# Substitutions in a minibinder against a Sphingomonadaceae transcriptional regulator

The target is a transcriptional regulator from Sphingomonadaceae, or possibly one domain of it.

Target sequence: MVLHCQSDSALAQAIRKAGSQVAFGRIVGKRQSVIHDWLRKERPLPSELVFVVEAATGISRHDLRPDIYPRDVQNPPAEAANSDQSGAA

Starting binder: PSRAARVAFAELLGRLATENFASLIRVQGLDTEEARRLVRRLRESFGEGPAAAVEAMREAIAWSRRMVREGRPAFREFAESFERIAEVLQ

In silico complex, binder last:
Amino acid sequence: MVLHCQSDSALAQAIRKAGSQVAFGRIVGKRQSVIHDWLRKERPLPSELVFVVEAATGISRHDLRPDIYPRDVQNPPAEAANSDQSGAA
Amino acid sequence: PSRAARVAFAELLGRLATENFASLIRVQGLDTEEARRLVRRLRESFGEGPAAAVEAMREAIAWSRRMVREGRPAFREFAESFERIAEVLQ
């Protein structure tokens, strides 16, 4: 139930990769109840956590926050995934 | 968690928030000299200690709130994020 009762959002996928809402909360420094609330209210992942979640789960920043990291809008990437939008810390 | 640990995590989040901020600026077509200077100042400030980072974030907050008033609501989240981070670093 817990892993598949929500929409198939990038946040939901990231939580499944982490194993549970509790495990995901440990990764992002939030209590499970906060993670539950994000899912229930279909809130996007807060932007400051995007790189942390991408690094821990492999779910792309482009899926987690497409409004901040669009894949392709008008200026196609040069060729490498690590162009201006890749965000390597 | 100790205060030192909370500060260290807030600095990490601040550095990452700065990169997200730079990306949103580009996406919104606001990559002006003013915006580039602001981002550069933010990036540099984290190596100069918490007081410098707080000051740079205050500038970013003010700029972001102006962007919201000018019809770019996506910057509200960034003003709020920098406020939270600056509060920990103070």

All structures and binding effects here are computed estimates that would still need to be confirmed by experiment.

## Binder helix 1 beside target S47 and Y69

Q: How does binding shift, if at all, with the N20D and E33R variant of this binder?

A: It is predicted to shift sharply downward, with no reliable bound pose. Binder N20 packs against target S47 and Y69, hydrogen bonding to Y69 and the S47 backbone. Aspartate's side chain cannot donate a hydrogen bond, which may explain the loss. Binder E33, on helix 2, has no steady contact, but its substitution is not tested separately.

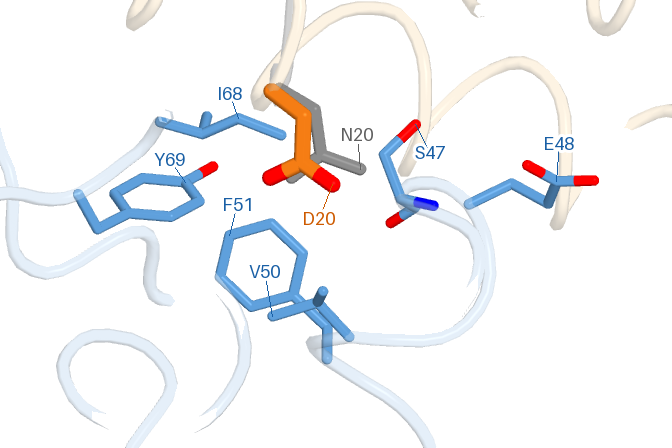
N20D is laid onto the earlier pose near target S47 and Y69, with the old side chain gray, the new one orange and target residues blue. Each close-up shows one of several predicted models, with close polar atoms joined by dashes; the text goes by what most predictions agree on, which may be fewer bonds.

Q: Do E19P and S23N do anything to binding at all?

A: Yes, they strengthen predicted binding. Binder E19 only grazes target F51 and Y69, whereas P19 rests against F51. Binder N23, like serine, bonds to the target I68 backbone and lies against Y69. Binder F9 also gains packing with target V28, and binder L13 and A17 with target E48, suggesting a closer fit. This variant becomes the parent, the design on which further trials build.

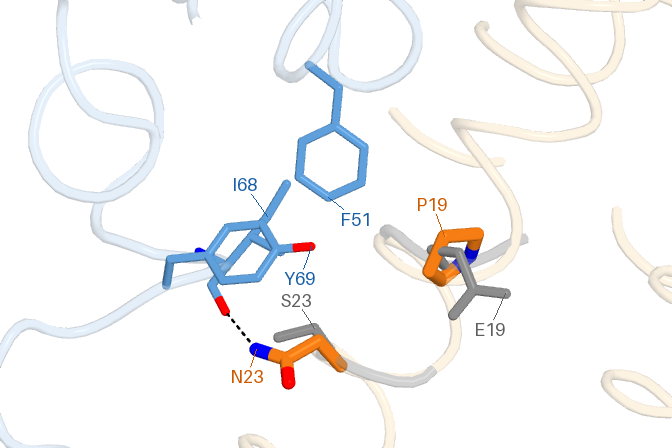
S23N and E19P are shown with target F51, I68 and Y69.

## Around target E48 and V28

Q: Which bin fits R84E: stronger binder, weaker binder or no change?

A: Much weaker binder, by prediction. Binder R84, on helix 4, forms a salt bridge with target E48, though it lies near the positive target K30. Glutamate holds no steady contact, and binder F9 and L13 lose their packing with target V28 and L49. Repulsion between the new acid and target E48 is a plausible cause.

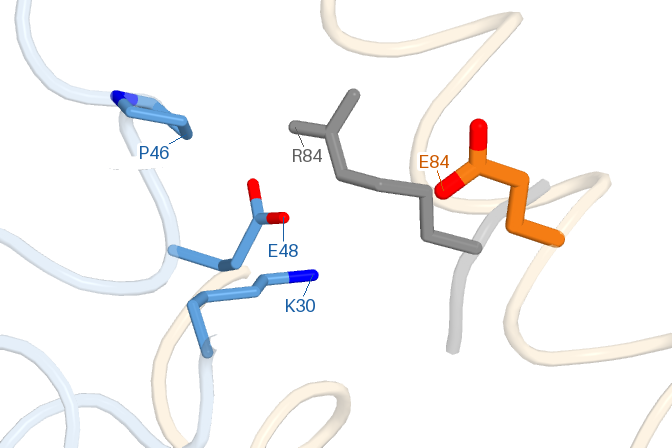
R84E is shown with target K30, P46 and E48.

Q: Weaker or stronger: the binder with F9L and S81Y?

A: Far weaker in the model, which cannot place it confidently. In the parent, F9 packs against target V28 and binder S81 hydrogen bonds to target E48. Tyrosine may be too bulky for serine's space, and leucine may reach less well than phenylalanine. Either could be responsible.

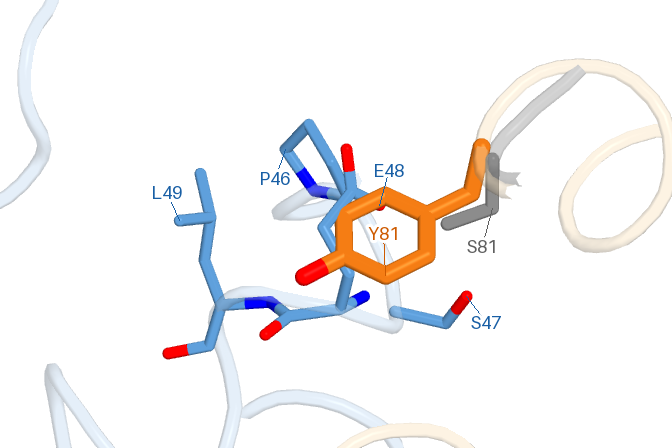
S81Y is laid onto the earlier pose near target S47, E48 and L49.

Q: Consider F9R for the binder. Is it worth making?

A: Probably not; binding is predicted to fall. Arginine gives up the ring's contact with target V28 and finds no steady partner. Binder L13, A17 and E77 also lose packing, so in this parent the ring may help seat the binder.

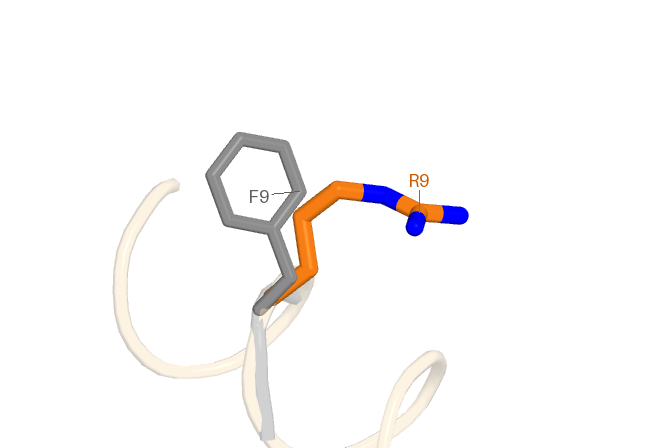
F9R is shown with the old binder laid onto the new pose and no target residue close enough to draw.

## The target surface from F51 to P70

Q: Would you expect N20R and E80P to help this binder engage the target?

A: No, they are predicted to hinder engagement severely, leaving no dependable pose. Arginine is probably too long for the place where binder N20 bonds to target S47 and Y69 and touches F51. Binder E80 has no steady contact, but proline there could distort helix 4.

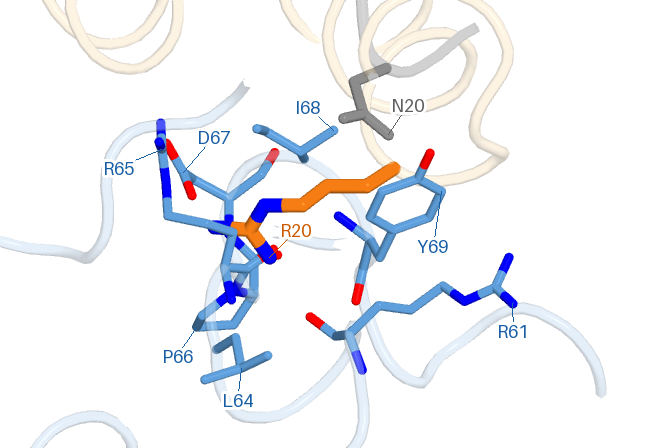
N20R is laid onto the earlier pose near target R61, R65 and Y69.

Q: Which way does binding move, if at all, with N20L and V27F?

A: Predicted binding moves far downward, and the binder's placement becomes uncertain. Leucine resembles binder N20 in size but cannot make its side-chain hydrogen bonds. Phenylalanine may also crowd the spot where binder V27 meets target P70.

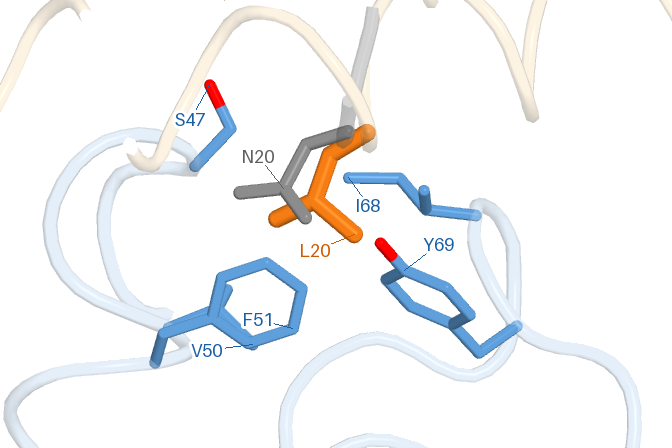
N20L is laid onto the earlier pose near target S47, F51 and Y69.

Q: Do F9R, L16N and N20S together have any effect on binding?

A: Yes, they strengthen it in the model, and all three pass into the new parent. The pose shifts, and binder R9 hydrogen bonds to the target V28 backbone. Binder N16 only brushes target F51 and its surroundings, where leucine packed. Binder S20 keeps the bonds to target S47 and Y69 and adds one from its own backbone to Y69.

The smaller serine may let the helix settle closer, although binder L13 and E77 lose some packing and no substitution can take sole credit. F9R, harmful alone, evidently can belong to a favorable combination.

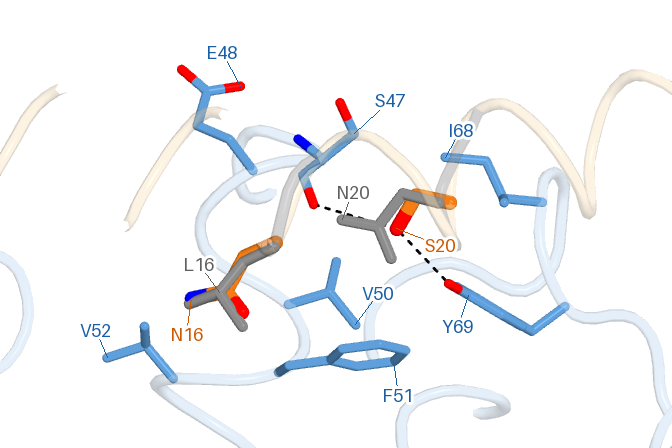
N20S and L16N are shown near target S47, F51 and Y69, with the old binder laid onto the new pose.

Q: Sort P19E into one of three bins: stronger binder, weaker binder or no change. Where does it go?

A: Stronger binder, as computed, and it becomes the parent. The restored glutamate packs against target F51 as proline did, and binder N16 now settles against target E48 and F51. Removing a proline may let helix 1 take a more regular shape.

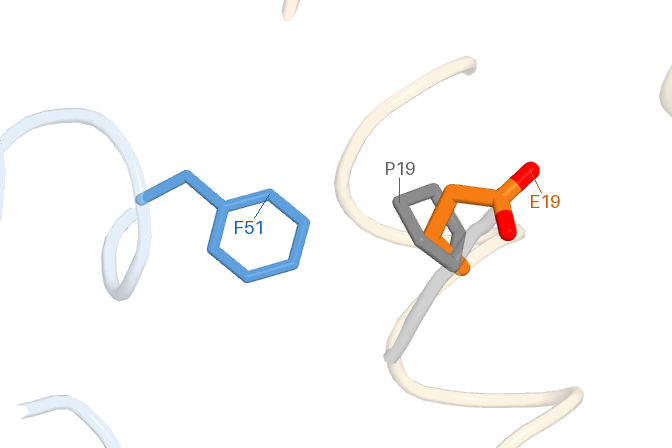
P19E is shown with target F51.

## Binder helices 1 and 4 around target I68

Q: Is the binder weaker or stronger with L24E, E77D and R84W?

A: It is predicted to be much weaker, with no convincing pose. L24E puts a charge where leucine packs against target I68. E77D shortens a side chain that hydrogen bonds to target S47 and forms a salt bridge with target R65. R84W removes the charge pairing with target E48. Their separate costs are unknown.

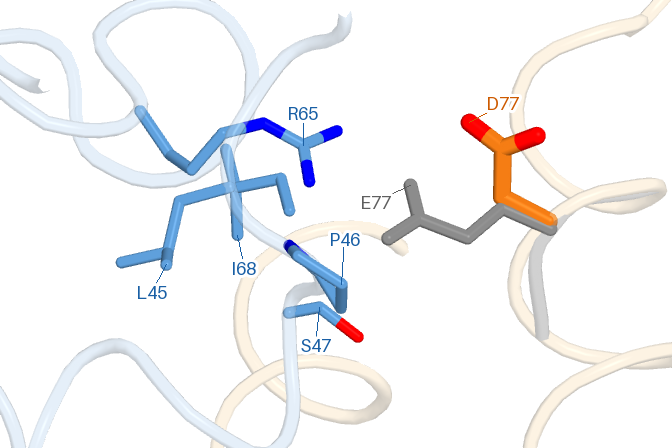
E77D is laid onto the earlier pose near target S47, R65 and I68.

Q: Is N23V worth making in this binder?

A: Probably not; a large drop in binding is predicted. Valine touches target I68 and Y69 but loses asparagine's bond to the I68 backbone. Binder E19 loses its packing with target F51, and binder S20 loses its packing with target S47 and its backbone bond to Y69. Valine branches close to the backbone, which may unsettle these neighbors.

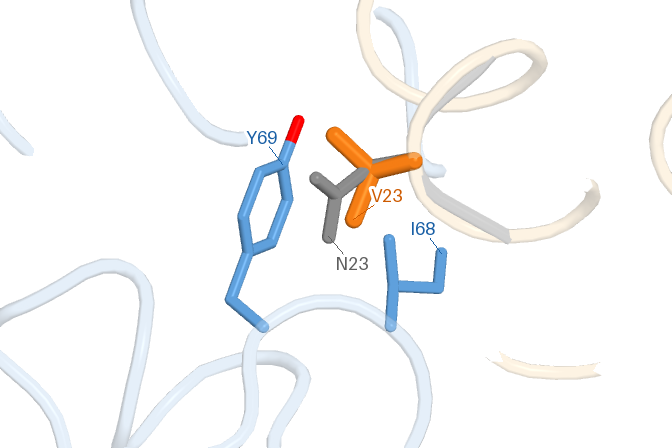
N23V is shown near target I68 and Y69, with the old binder laid onto the new pose.

Q: Would you expect L13S and E77I to help engagement?

A: No, they are expected to hinder it greatly, and no trustworthy pose emerges. Serine offers less surface than binder L13 for packing against target E48. Isoleucine cannot reproduce the polar bonds from binder E77 to target S47 and R65. Both losses may contribute.

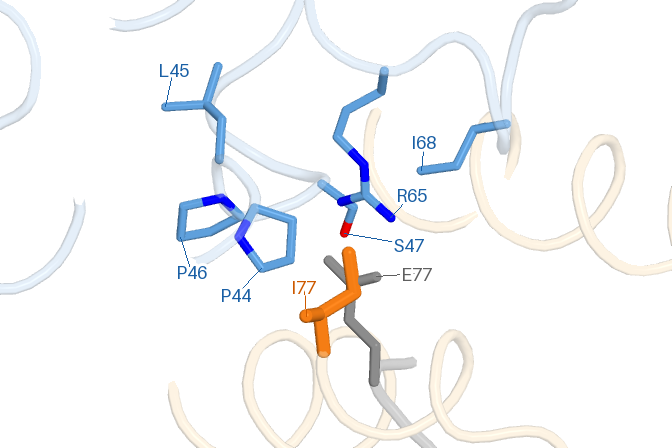
E77I is shown with target P46, S47, R65 and I68.

Q: How does binding shift, if at all, with S20N and N23P?

A: It shifts steeply downward in the prediction, with no well-defined pose. Proline removes the side-chain bond from binder N23 to the target I68 backbone and may bend helix 1. Asparagine serves at binder position 20 in earlier designs, but may fit this parent less well than serine.

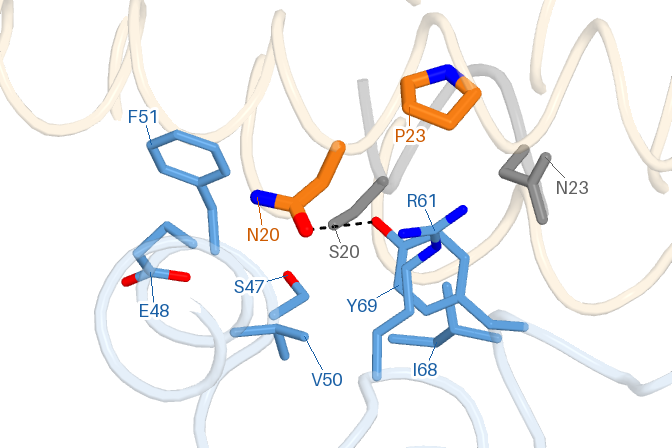
S20N and N23P are shown with target S47, F51, I68 and Y69.

## Along binder helix 1, from target V28 to I68

Q: Does R9W do anything to binding at all?

A: Not really; it is predicted to be neutral, and the parent keeps R9. Tryptophan trades the hydrogen bond to the target V28 backbone for packing against target V28 and V52. The two kinds of contact seem to be of similar value here.

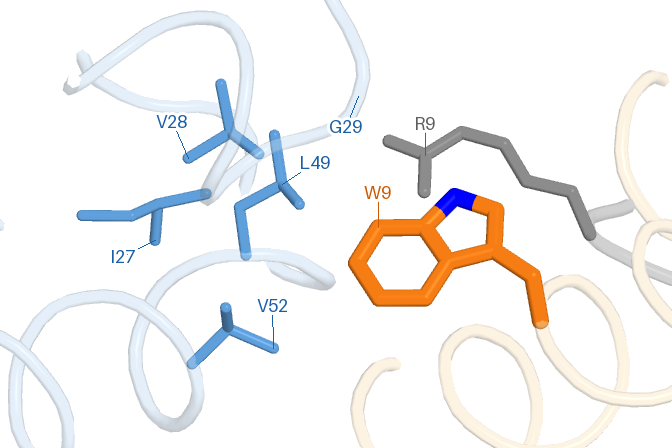
R9W is shown with target V28, G29 and V52.

Q: Which bin fits R9H, S20P and L24A together: stronger binder, weaker binder or no change?

A: Weaker binder, in the model. Binder H9 loses the bond to target V28, and binder A24 scarcely reaches target I68, where leucine packed. Binder P20 lies against target S47, I68 and Y69 but makes none of serine's hydrogen bonds. Its packing apparently cannot cover the combined losses.

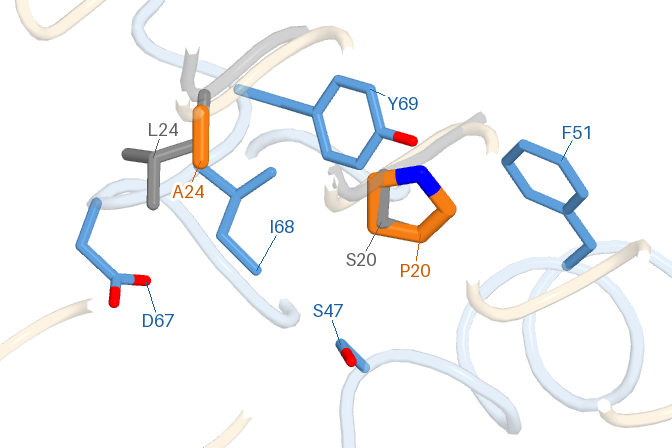
S20P and L24A are shown with target S47, I68 and Y69.

Q: Weaker or stronger: the binder with S20W?

A: Far weaker by prediction, with no reliable placement on the target. This lone substitution shows how sensitive binder position 20 is. The large indole probably cannot fit where serine nestles against target S47 and Y69 and hydrogen bonds to both.

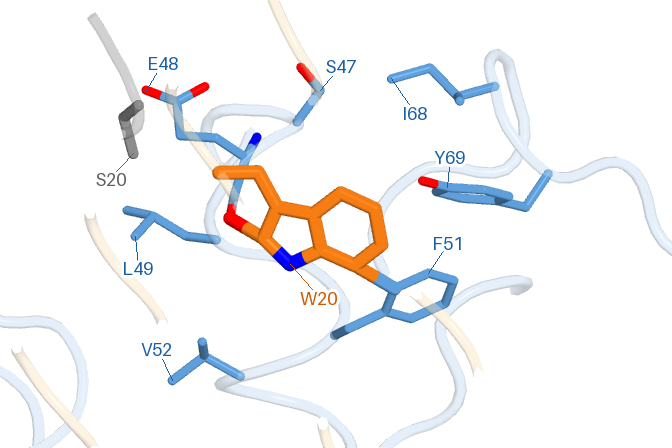
S20W is shown with target S47, F51, I68 and Y69.

Q: Consider E19R, L24Y and R9K together. Are they worth making?

A: Not for binding; little change is expected, and the parent stays. Binder K9 loses the bond to target V28 and only skims G29. Binder R19 still lies against target F51 but nears the positive target R61. Binder Y24 extends its packing from target I68 to D67, and binder I85 gains contact with target E48. Gains and losses may cancel.

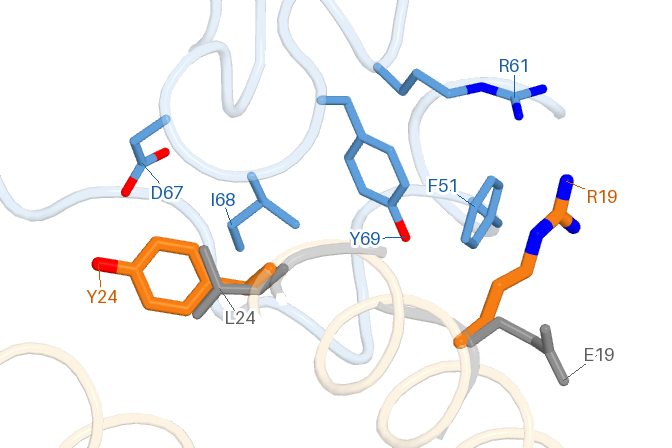
E19R and L24Y are shown with target F51, R61, D67 and I68.

## Polar contacts to target E48 and the I68 backbone

Q: Would you expect R84T to help this binder engage the target?

A: No, predicted engagement seems unaffected, and the parent keeps R84. Threonine loses the salt bridge to target E48 and makes no steady contact, so the bridge appears dispensable. This suggests that R84E suffers from its negative charge, although that trial uses an earlier parent.

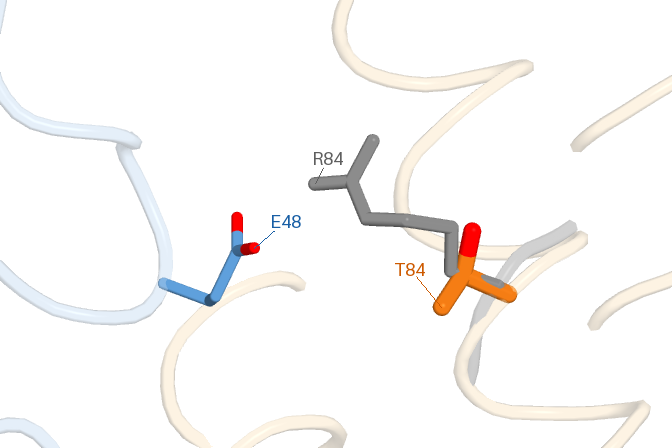
R84T is shown with target E48.

Q: Which way does binding shift, if at all, with N23M?

A: It doesn't shift appreciably in the model, so the parent stays. Methionine packs against target I68 and Y69 without asparagine's hydrogen bond, and binder L24 loses its packing with target I68. Valine lacks the same bond yet fares far worse, so side-chain shape probably matters more than that bond.

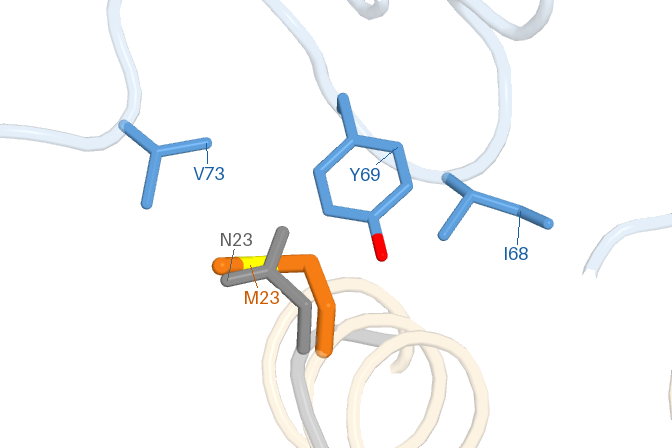
N23M is shown with target I68, Y69 and V73.

## The whole interface

The best design is the parent produced by P19E, and it is predicted to bind far better than the starting binder. It carries F9R, L16N, N20S and S23N, with position 19 back at its original glutamate.

Final binder: PSRAARVARAELLGRNATESFANLIRVQGLDTEEARRLVRRLRESFGEGPAAAVEAMREAIAWSRRMVREGRPAFREFAESFERIAEVLQ

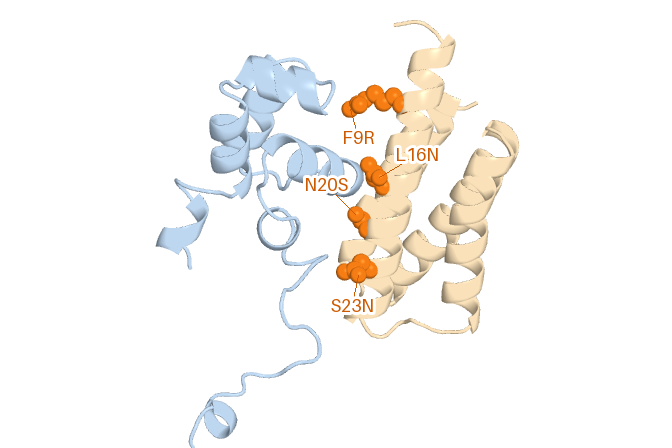
The final complex shows the target in pale blue and the binder in pale orange, with side chains that differ from the start as orange spheres.

The predictions favor a small hydrogen-bonding residue at binder position 20, facing target S47 and Y69, with serine in the best design. Binder position 23 accepts asparagine or methionine, and position 9 accepts arginine or tryptophan beside target V28. The rest of helix 1 supplies packing: binder L13, N16, A17 and E19 cover target E48 and F51, while binder L24 and V27 meet target I68 and P70.

On helix 4, the favored design keeps an acid, E77, reaching target S47 and R65. It also keeps an aromatic F78 against target S47 and I68, and a small polar S81 bonded to target E48, though none of these binder residues is tested alone. Binder position 84 tolerates arginine or threonine.

In the binder, the predictions argue against tryptophan at 20, valine at 23 and glutamate at 84, and they prefer glutamate to proline at 19 in the final background. Charged residues or leucine at 20, proline at 20, 23 or 80, and replacements of E77 or S81 also look unfavorable, but that evidence comes only from combined substitutions.